The target was the DNA base-flipping protein YbaZ from Ventosimonas gracilis.

Target sequence: MLRDKPLSESQLNERHLRLYAALAQIPPGCVMSYGELAQQAGLGRAARWVGRVLAQLPDDSRLPWHRILRADGRLGLPADSPSARKQCERLRSEGVLVENGRVKGFKQDAP

Starting antibody Fv, with heavy (H:) and light (L:) chains each numbered sequentially: VH: QVQLQQSRAELARPGASVKMSCKASGYTFTHYLMQWVKQRPGQALEWIGYIFPREGYTKNNQKFKDKATLTADKSSSTAYMQLSSLTSDDSAVYYCARIDNNGTYWGQGTTLTVSS VL: DIVLTQSPAILSVTPGDSVSLSCRASQSVKRFFHWYQQRSHESPRLLITYTSRRASGIPSRFSGNGSGTDFTLNINSVETEDFGMYFCQQLKNARYTFGGGTKLEIK

Predicted starting complex, target first:
């Protein structure tokens, strides 16, 4: 599961909601980096903030947090953690090739 | 099993307001965006806006900012759209649709006719 | 706002023909770009997501490609059930605008 304490509703703001809306649109078998998700949500260069927000999603969230990777294609969760194992399993069930904590063939979108 | 059941056709006079509904079933209502789309006869689809039912957050196309108000009732899994200050230009079919990675779930549409 | 311009407005073909429908964006929209089909008196149906990914259940005769501002929907060997309207959609910055549509009709 995600590692961080979930945000309270009082901590949520428009930037969180933009991020959640963009995240919800990512289809099965598709992946993107934290930075790409930030740009899609109109947040500019906010990859670290995106990572922190996704780490705070509730354990039962249906948002596809598992489809978000580091820019180099690696899973952003600690290796061998239960959450990293779950992310890998969900990606594989969607037809994404994952080897050694890295999505095979991952490339960021060109401008 | 995912179904979006929209309310019945509406007939309204200019200047009135109408509120139409979209009842969701077969999935967790609060986990997906619900968008609304307008289509005049023989014309293109126009995006009105969306609502995030869990948070109540909405985002509207600027064209519809003062025309359409989007709300949701989590307890009944129902999204609503209120159209105000109706004119004949508002006569159209209105769809609700779940935004997701497959984009496959649309309501059947609600026809609004505005006539004097 | 990003404007999507579809061409041609009407495309008349015989079943078995292969066709390409064009959608041009007023600014770059990256990968979040969809194609929909709408048959007469029906709700829209998602065909292609993410520029080039077929939605579930969509036949392989449909394909999409493009980048930046120029996007294409291809239909290889049109079948009688393919006639109807086709719309493109972009999703940049969590805004969901549609193109004006292309009507695919029987010649």
């Amino acid at each position: 599961m995600l590692r961080d304490k979930p945000l309270s509703e009082s901590q949520l703001n428009e930037r969180h909601l933009r991020l959640y809306a963009a995240l919800a649109q990512i289809p099965p078998g598709c992946v993107m980096s934290y930075g790409e998700l930030a740009q899609q949500a109109g947040l500019g260069r906010a990859a670290r903030w995106v990572g922190r927000v996704l780490a705070q999603l509730p354990d039962d969230s249906r948002l596809p947090w598992h489809r978000i990777l580091r820019a180099d294609g690696r899973l952003g969760l600690p290796a061998d953690s239960p959450s990293a194992r779950k992310q890998c399993e969900r990606l594989r069930s969607e037809g994404v090739l994952v080897e050694n904590g890295r999505v095979k063939g991952f490339k960021q979108d060109a401008p | 099993q995912v179904q979006l059941q929209q309310s019945r056709a509406e007939l309204a006079r200019p200047g009135a307001s109408v509120k139409m509904s979209c009842k969701a079933s077969g999935y967790t209502f609060t986990h997906y965006l619900m968008q609304w789309v307008k289509q005049r006869p023989g014309q293109a689809l126009e995006w009105i806006g969306y609502i995030f039912p869990r948070e109540g957050y909405t985002k509207n196309n600027q064209k519809f900012k003062d025309k359409a108000t989007l709300t949701a009732d989590k307890s009944s899994s129902t999204a609503y759209m209120q159209l105000s200050s109706l004119t004949s230009d508002d006569s159209a079919v209105y769809y609700c649709a779940r935004i997701d990675n497959n984009g496959t779930y649309w309501g059947q549409g609600t026809t609004l006719t505005v006539s004097s | 706002d990003i404007v999507l311009t579809q061409s041609p407005a009407i495309l008349s073909v015989t079943p078995g023909d292969s066709v390409s429908l064009s959608c041009r964006a007023s600014q770059s929209v990256k990968r979040f770009f969809h194609w929909y089909q709408q048959r007469s008196h029906e709700s829209p149906r998602l065909l292609i997501t993410y520029t080039s990914r077929r939605a579930s259940g969509i036949p392989s005769r449909f394909s999409g490609n493009g980048s930046g501002t120029d996007f294409t929907l291809n239909i290889n060997s049109v079948e009688t059930e393919d006639f109807g309207m086709y719309f493109c959609q972009q999703l940049k910055n969590a805004r969901y605008t549609f193109g004006g549509g292309t009507k695919l009709e029987i010649k």

All structures, and all judgments of whether binding rose, fell or held steady, were computed rather than measured.

## Mutant 1: L:N93S

L:Asn93, in CDR-L3, formed a backbone-to-backbone hydrogen bond with target Gln40. Replacing it with serine was predicted to strongly disfavor binding, and the starting design remained the running best. The mutant could not be placed reliably on the target. Serine has the same backbone groups, so that bond alone did not explain the result; the asparagine side chain may have helped shape the loop.

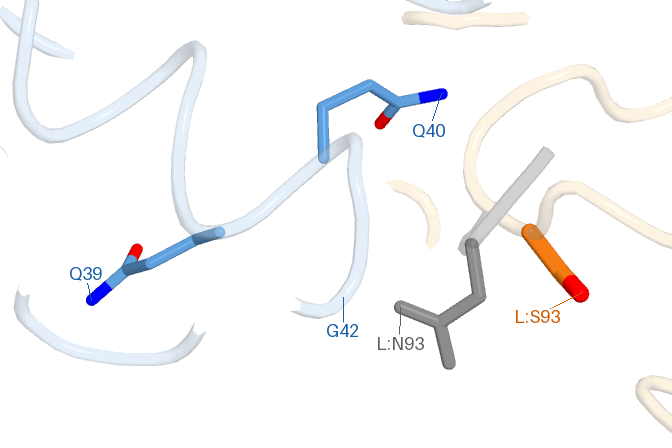
L:N93S near target Gln39, Gln40 and Gly42, with the mutant laid onto the earlier pose, the old side chain gray, the new one orange and target residues blue. Only one of the repeated predictions is pictured each time, with dashes for its possible hydrogen bonds; the description keeps to bonds found in a majority of the models.

## Mutant 2: H:D100R

H:Asp100, in CDR-H3, only grazed target Ala24 and Gln25. When arginine was evaluated here, the computed call was very unfavorable, and it was dropped. No trustworthy pose emerged. A long, positive side chain may have been hard to fit where a short, negative one had sat, or may have disturbed the loop itself.

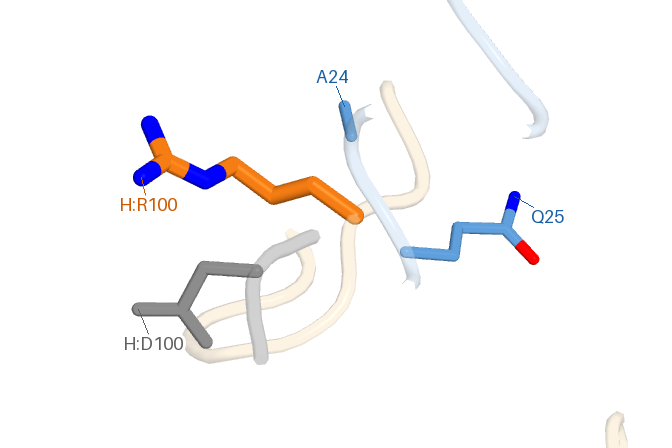
H:D100R beside target Ala24 and Gln25.

## Mutant 3: L:F32H

L:Phe32, in CDR-L1, packed against target Gln25, Ile26, Met32 and Gln40. Swapping in histidine was expected to leave a weaker binder, so phenylalanine stayed. The modelled pose became uncertain. Histidine kept a ring, but a smaller and more polar one, which probably suited the greasy Ile26 and Met32 side chains less well.

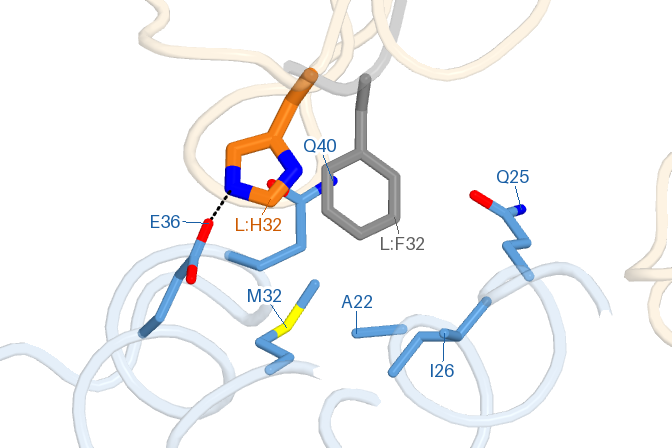
L:F32H among target Gln25, Ile26, Met32, Gln40 and their neighbors.

## Mutant 4: H:L33F

H:Leu33, in CDR-H1, rested on target Ala21. With phenylalanine, predicted binding came out stronger than for the running best, and the substitution was carried forward.

The ring kept Ala21 and also reached target Tyr20. Elsewhere, H:His31 gained a hydrogen bond to the backbone of target Asp60, H:Arg54 packed against target Pro58, and H:Lys59 formed a salt bridge with target Glu14. Alanine leaves room on a helix surface, and the larger side chain probably filled it better, helping nearby residues settle.

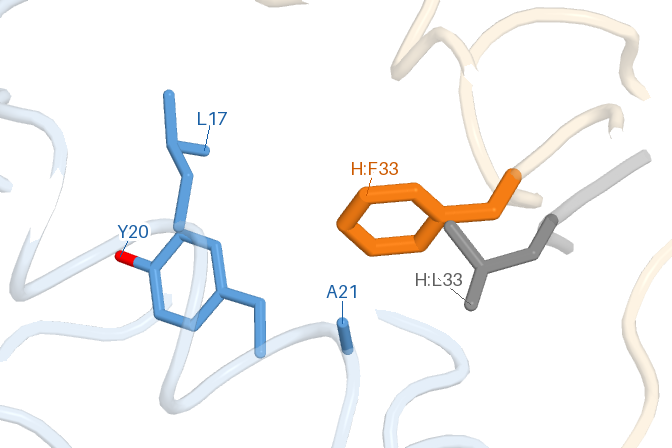
H:L33F against target Leu17, Tyr20 and Ala21.

## Mutant 5: H:H31D

H:His31, in CDR-H1, hydrogen-bonded to the backbone of target Asp60 and lay against target Arg62. The computed verdict on aspartate was reduced binding, and histidine was retained.

Aspartate lost the hydrogen bond and hardly reached Arg62. H:Tyr50, H:Phe52 and H:Arg54 also lost their packing on target Ala21, Tyr20 and Pro58, respectively. An acid might seem a natural partner for arginine, but it could not donate a hydrogen bond as histidine can, and Asp60 may have repelled it.

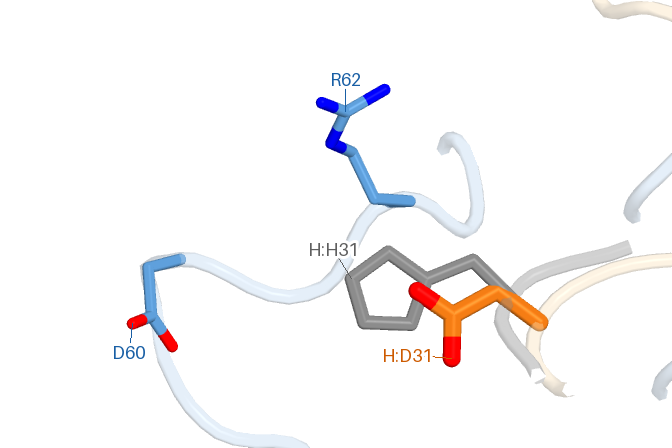
H:H31D beside target Asp60 and Arg62.

## Mutant 6: H:Y32F

H:Tyr32, in CDR-H1, made only glancing contact with target Arg62. Changing it to phenylalanine was predicted to favor binding, and this mutant became the running best.

The ring now packed on Arg62, although L:His34 lost a hydrogen bond to target Gln25. Aromatic faces pair well with arginine's flat, charged end, and in this setting removing the hydroxyl may have let the ring sit closer.

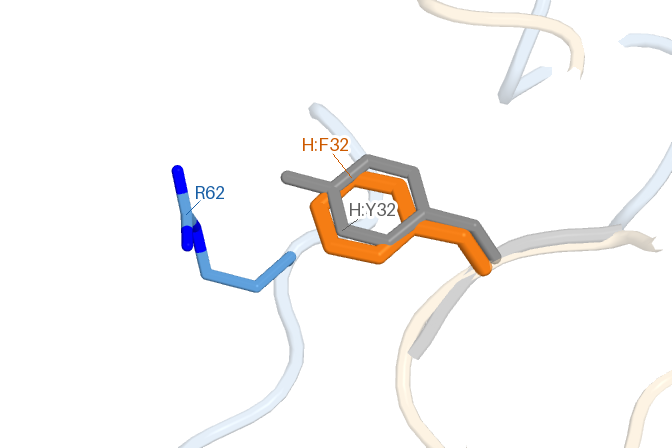
H:Y32F next to target Arg62.

## Mutant 7: H:Y50G

H:Tyr50, in CDR-H2, covered target Leu17 and Ala21. Glycine was evaluated in its place, and the predicted effect was strongly unfavorable, so tyrosine stayed. The model no longer settled on a dependable pose. Removing the whole side chain probably left a cavity over the hydrophobic face of this helix, and may also have loosened the binder's backbone.

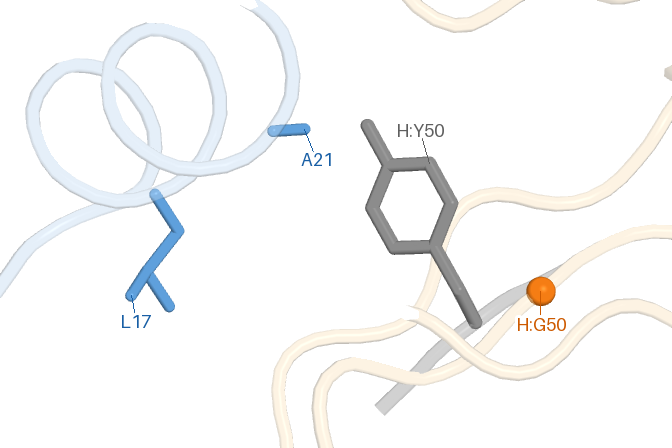
H:Y50G opposite target Leu17 and Ala21.

## Mutant 8: H:F32D

H:Phe32 lay against target Arg62. Swapping in aspartate was predicted to give a weaker binder, and the running best was unchanged.

The short side chain scarcely met Arg62 and formed no salt bridge. H:Asn101 gained packing on target Pro27, but H:Arg98 came close to Arg62, bringing like charges together. A ring's broad surface apparently served this position better than an opposite charge.

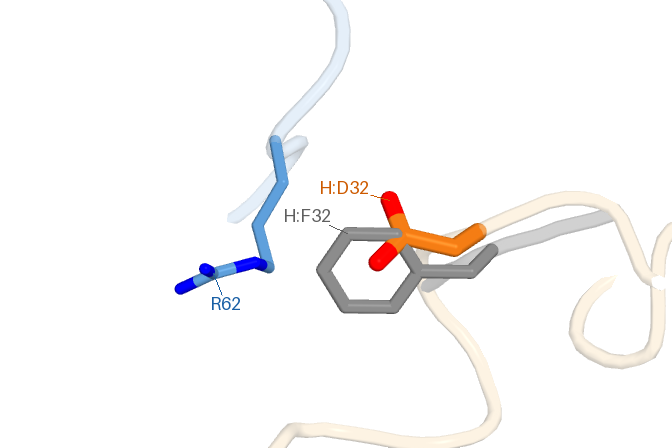
H:F32D next to target Arg62.

## Mutant 9: H:N101G

H:Asn101, in CDR-H3, brushed the target from Ala24 through Pro28, and at Arg62, Pro64 and Arg67, without engaging firmly. With glycine, modelled binding came out stronger than for the running best, and the substitution was kept.

H:Gly101 made a backbone-to-backbone hydrogen bond with target Ala24. Losing the side chain probably let the loop approach more closely or adopt a shape that asparagine disfavored. Many faint contacts can signal crowding rather than a good fit.

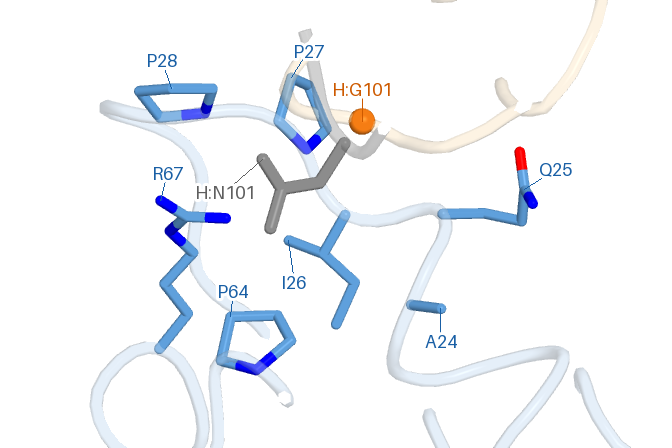
H:N101G near target Ala24 through Pro28, Pro64 and Arg67.

## Mutant 10: H:F32Y, L:K30G and L:Y96F

H:Phe32 packed on target Arg62, L:Lys30 in CDR-L1 hydrogen-bonded to the backbone of target Ala110, and L:Tyr96 in CDR-L3 hydrogen-bonded to target Gln25. The predicted verdict on the combined substitutions was reduced binding, and none was adopted.

H:Tyr32 only skimmed Arg62, L:Gly30 merely brushed target Gln40, and L:Phe96 packed on Gln25 without a hydrogen bond. H:Phe33 also lost its packing on target Ala24. There were gains, including a hydrogen bond from H:Tyr57 to target Glu14, but they apparently did not compensate. This mutant could not show which substitution was responsible.

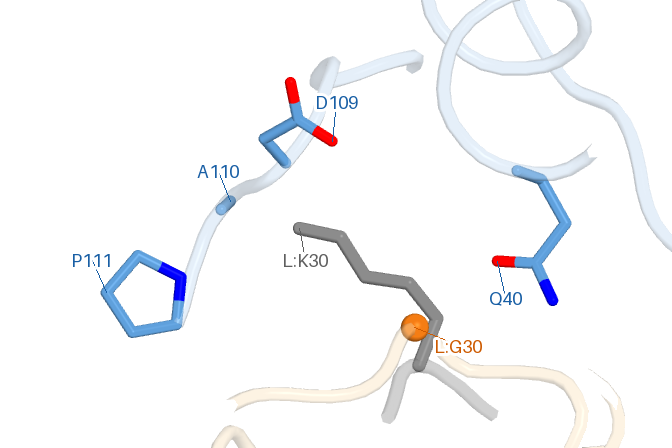
L:K30G with target Gln40, Asp109, Ala110 and Pro111.

## Mutant 11: L:F32E

L:Phe32 still sat among target Gln25, Ile26, Met32 and Gln40. Glutamate here was predicted to disfavor binding and was discarded. It kept only the packing on Gln40. As with histidine, the likely trouble was a polar group in a partly hydrophobic site, this time with a full charge that would be costly to bury.

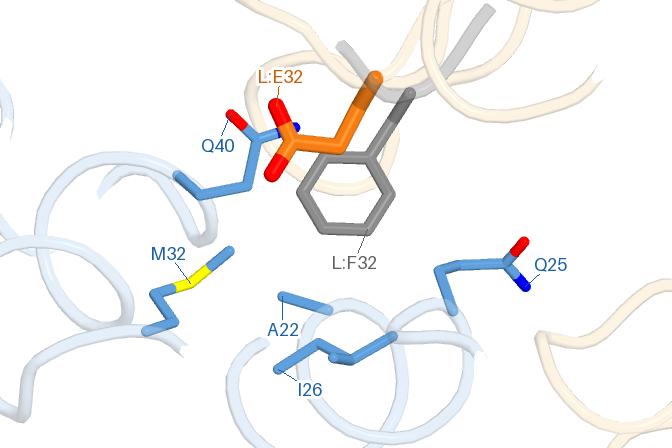
L:F32E among target Ala22, Gln25, Ile26, Met32 and Gln40.

## Mutant 12: L:T51A

L:Thr51, in CDR-L2, had no persistent contact with the target. Alanine was evaluated, and the computed call was neutral, so the running best kept threonine. Alanine made no lasting contact either. L:Arg53 lost its packing on target Cys30, which suggested that this contact contributed little.

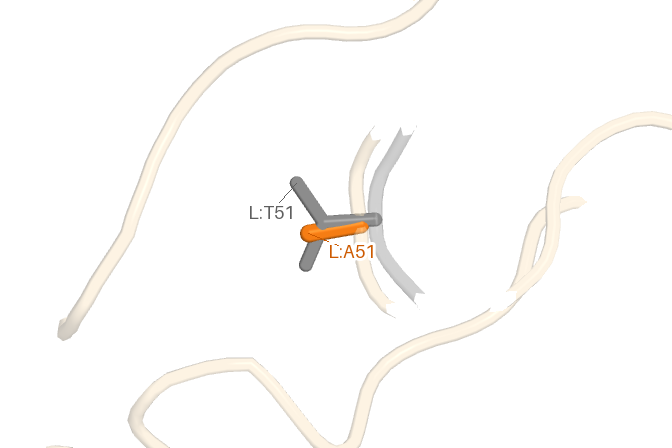
L:T51A, with no target residue close enough to be drawn.

## Mutant 13: H:F32Y

H:Phe32, packed on target Arg62, was now changed back to tyrosine on its own. The swap was expected to leave a weaker binder, and phenylalanine remained.

Tyrosine again made only marginal contact with Arg62, and new packing of H:Asn102 on target Pro28 and L:Thr49 on target Pro27 did not appear to offset this. The result agreed with mutant 6. It also meant that the decline in mutant 10 need not have come from the light chain.

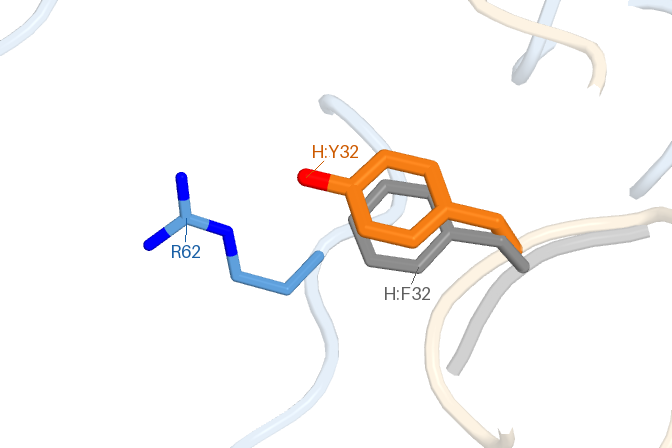
H:F32Y next to target Arg62.

## Mutant 14: H:R54K, H:T58F and L:Y96R

In CDR-H2, H:Arg54 packed on target Pro58 and formed a salt bridge with target Asp60, while H:Thr58 lightly touched target Leu17. L:Tyr96 hydrogen-bonded to target Gln25. With all three replaced, predicted binding came out weaker than for the running best, and the set was rejected.

The pose shifted. Neither H:Lys54 nor H:Phe58 held a stable contact, although L:Arg96 kept a hydrogen bond to Gln25 and L:Lys30 gained a salt bridge with target Glu36. H:His31 lost its bond to the Asp60 backbone, while H:Phe33 and H:Phe52 came off target Ala24 and Tyr20, respectively. Keeping a positive charge at heavy position 54 had not preserved the salt bridge, but no single substitution could be blamed.

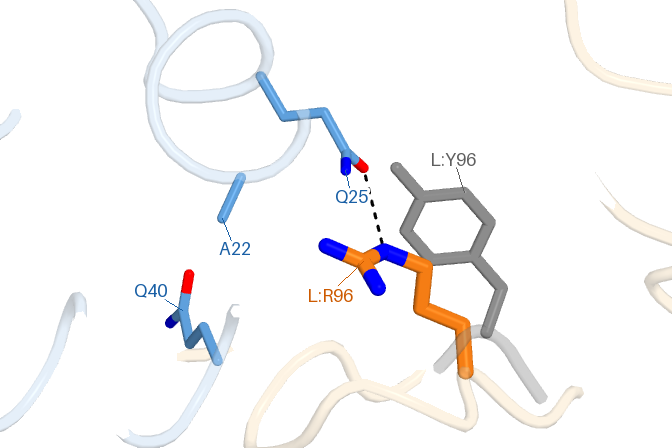
L:Y96R near target Ala22, Gln25 and Gln40, with the old binder laid onto the new pose.

## Mutant 15: H:F32Y, H:E55L and H:Y57L

H:Phe32 rested on target Arg62. In CDR-H2, H:Glu55 barely reached target Tyr20, while H:Tyr57 hydrogen-bonded to target Asn13 and packed on Asn13 and Leu17. The computed verdict on this combination was improved binding, and all three substitutions entered the running best.

H:Leu55 packed against target Glu9, Leu12 and Tyr20, and H:Leu57 against target Leu12 and Leu17. The leucines plausibly extended the hydrophobic interface, and removed an acid that had sat near Glu9 in the starting design. Because H:F32Y alone had been predicted to weaken binding, the gain probably came from the leucine pair, whose separate shares were unknown. H:Tyr32 did pack on Arg62 this time, so its fit seemed to depend on its surroundings.

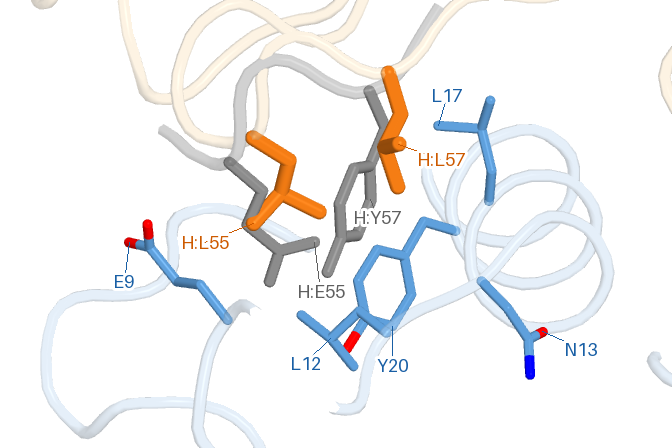
H:Y57L and H:E55L with target Glu9, Leu12, Asn13, Leu17 and Tyr20.

## Mutant 16: L:F32M

L:Phe32 continued to contact target Gln25, Ile26, Met32 and Gln40. Methionine was predicted to have a neutral influence on binding and was not carried forward. It lost Met32 but kept the other partners. Set beside histidine and glutamate, this suggested that the site needed nonpolar bulk more than it needed an aromatic ring.

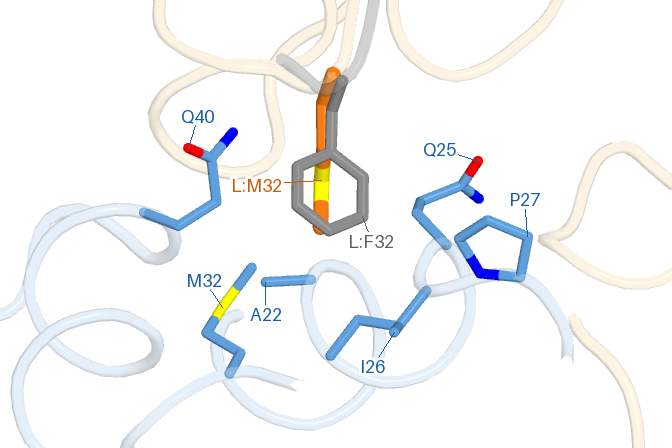
L:F32M among target Gln25, Ile26, Met32, Gln40 and their neighbors.

## Mutant 17: H:F33Y

H:Phe33 by now packed against target Leu17, Tyr20, Ala21 and Ala24. Tyrosine was evaluated, and the computed call was unfavorable, so phenylalanine stayed.

Tyrosine hydrogen-bonded to the backbone of Leu17 and Ala21 and kept most of the packing, but lost Ala24. The contacts did not fully explain the decline. Burying a hydroxyl costs its bonds to water, and the new bonds may not have repaid that cost and the lost packing.

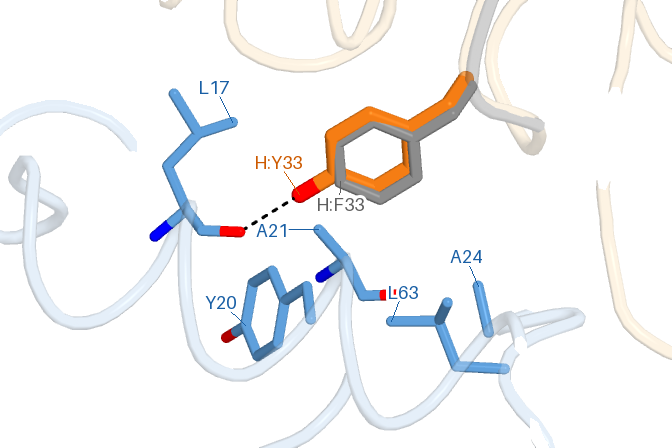
H:F33Y with target Leu17, Tyr20, Ala21, Ala24 and Leu63.

## What the predictions favored

The overall best design was mutant 15. It differed from the start by H:L33F, H:E55L, H:Y57L and H:N101G, with heavy position 32 back at tyrosine. Its interface was modelled with confidence, and its predicted binding was far better than that of the starting design.

Final sequence: VH: QVQLQQSRAELARPGASVKMSCKASGYTFTHYFMQWVKQRPGQALEWIGYIFPRLGLTKNNQKFKDKATLTADKSSSTAYMQLSSLTSDDSAVYYCARIDGNGTYWGQGTTLTVSS VL: DIVLTQSPAILSVTPGDSVSLSCRASQSVKRFFHWYQQRSHESPRLLITYTSRRASGIPSRFSGNGSGTDFTLNINSVETEDFGMYFCQQLKNARYTFGGGTKLEIK

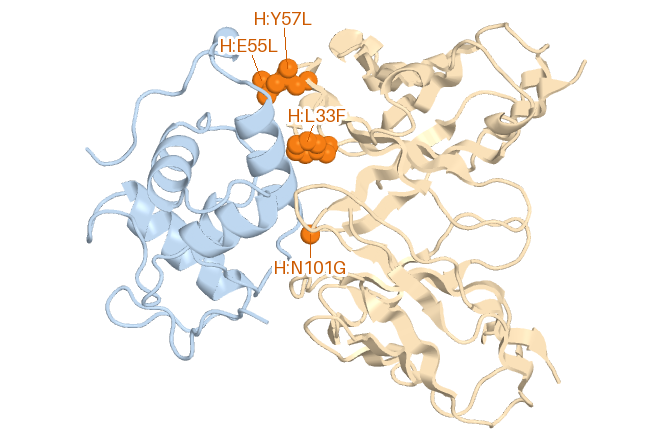
The final complex, with the target pale blue, the binder pale orange and the side chains that differ from the start shown as orange spheres.

The predictions favored hydrophobic coverage of target Leu12, Leu17, Tyr20, Ala21 and Ala24, supplied by H:Phe33, H:Tyr50, H:Phe52 and the leucine pair at heavy positions 55 and 57. A second patch, around target Ile26 and Met32, called for a large nonpolar side chain at light position 32, either phenylalanine or methionine. Target Arg62 was best met by a ring at heavy position 32, with phenylalanine ahead of tyrosine in direct comparisons.

Polar contacts completed the favored interface. Glycine at heavy position 101 let the backbone bond to target Ala24, and H:His31 and H:Arg54 engaged target Asp60. Target Gln25 was held by L:Tyr96 and the backbone of H:Ile99, and target Gln40 by the backbones of L:Leu91 and L:Asn93. Salt bridges from H:Lys59 to target Glu14 and from L:Arg31 to target Asp109 were present but never tested directly.

The predictions argued against aspartate at heavy positions 31 and 32, polar or charged residues at light position 32, and an added hydroxyl at heavy position 33. The steepest predicted losses came from stripping H:Tyr50 to glycine, putting arginine in place of H:Asp100, and shortening L:Asn93 to serine.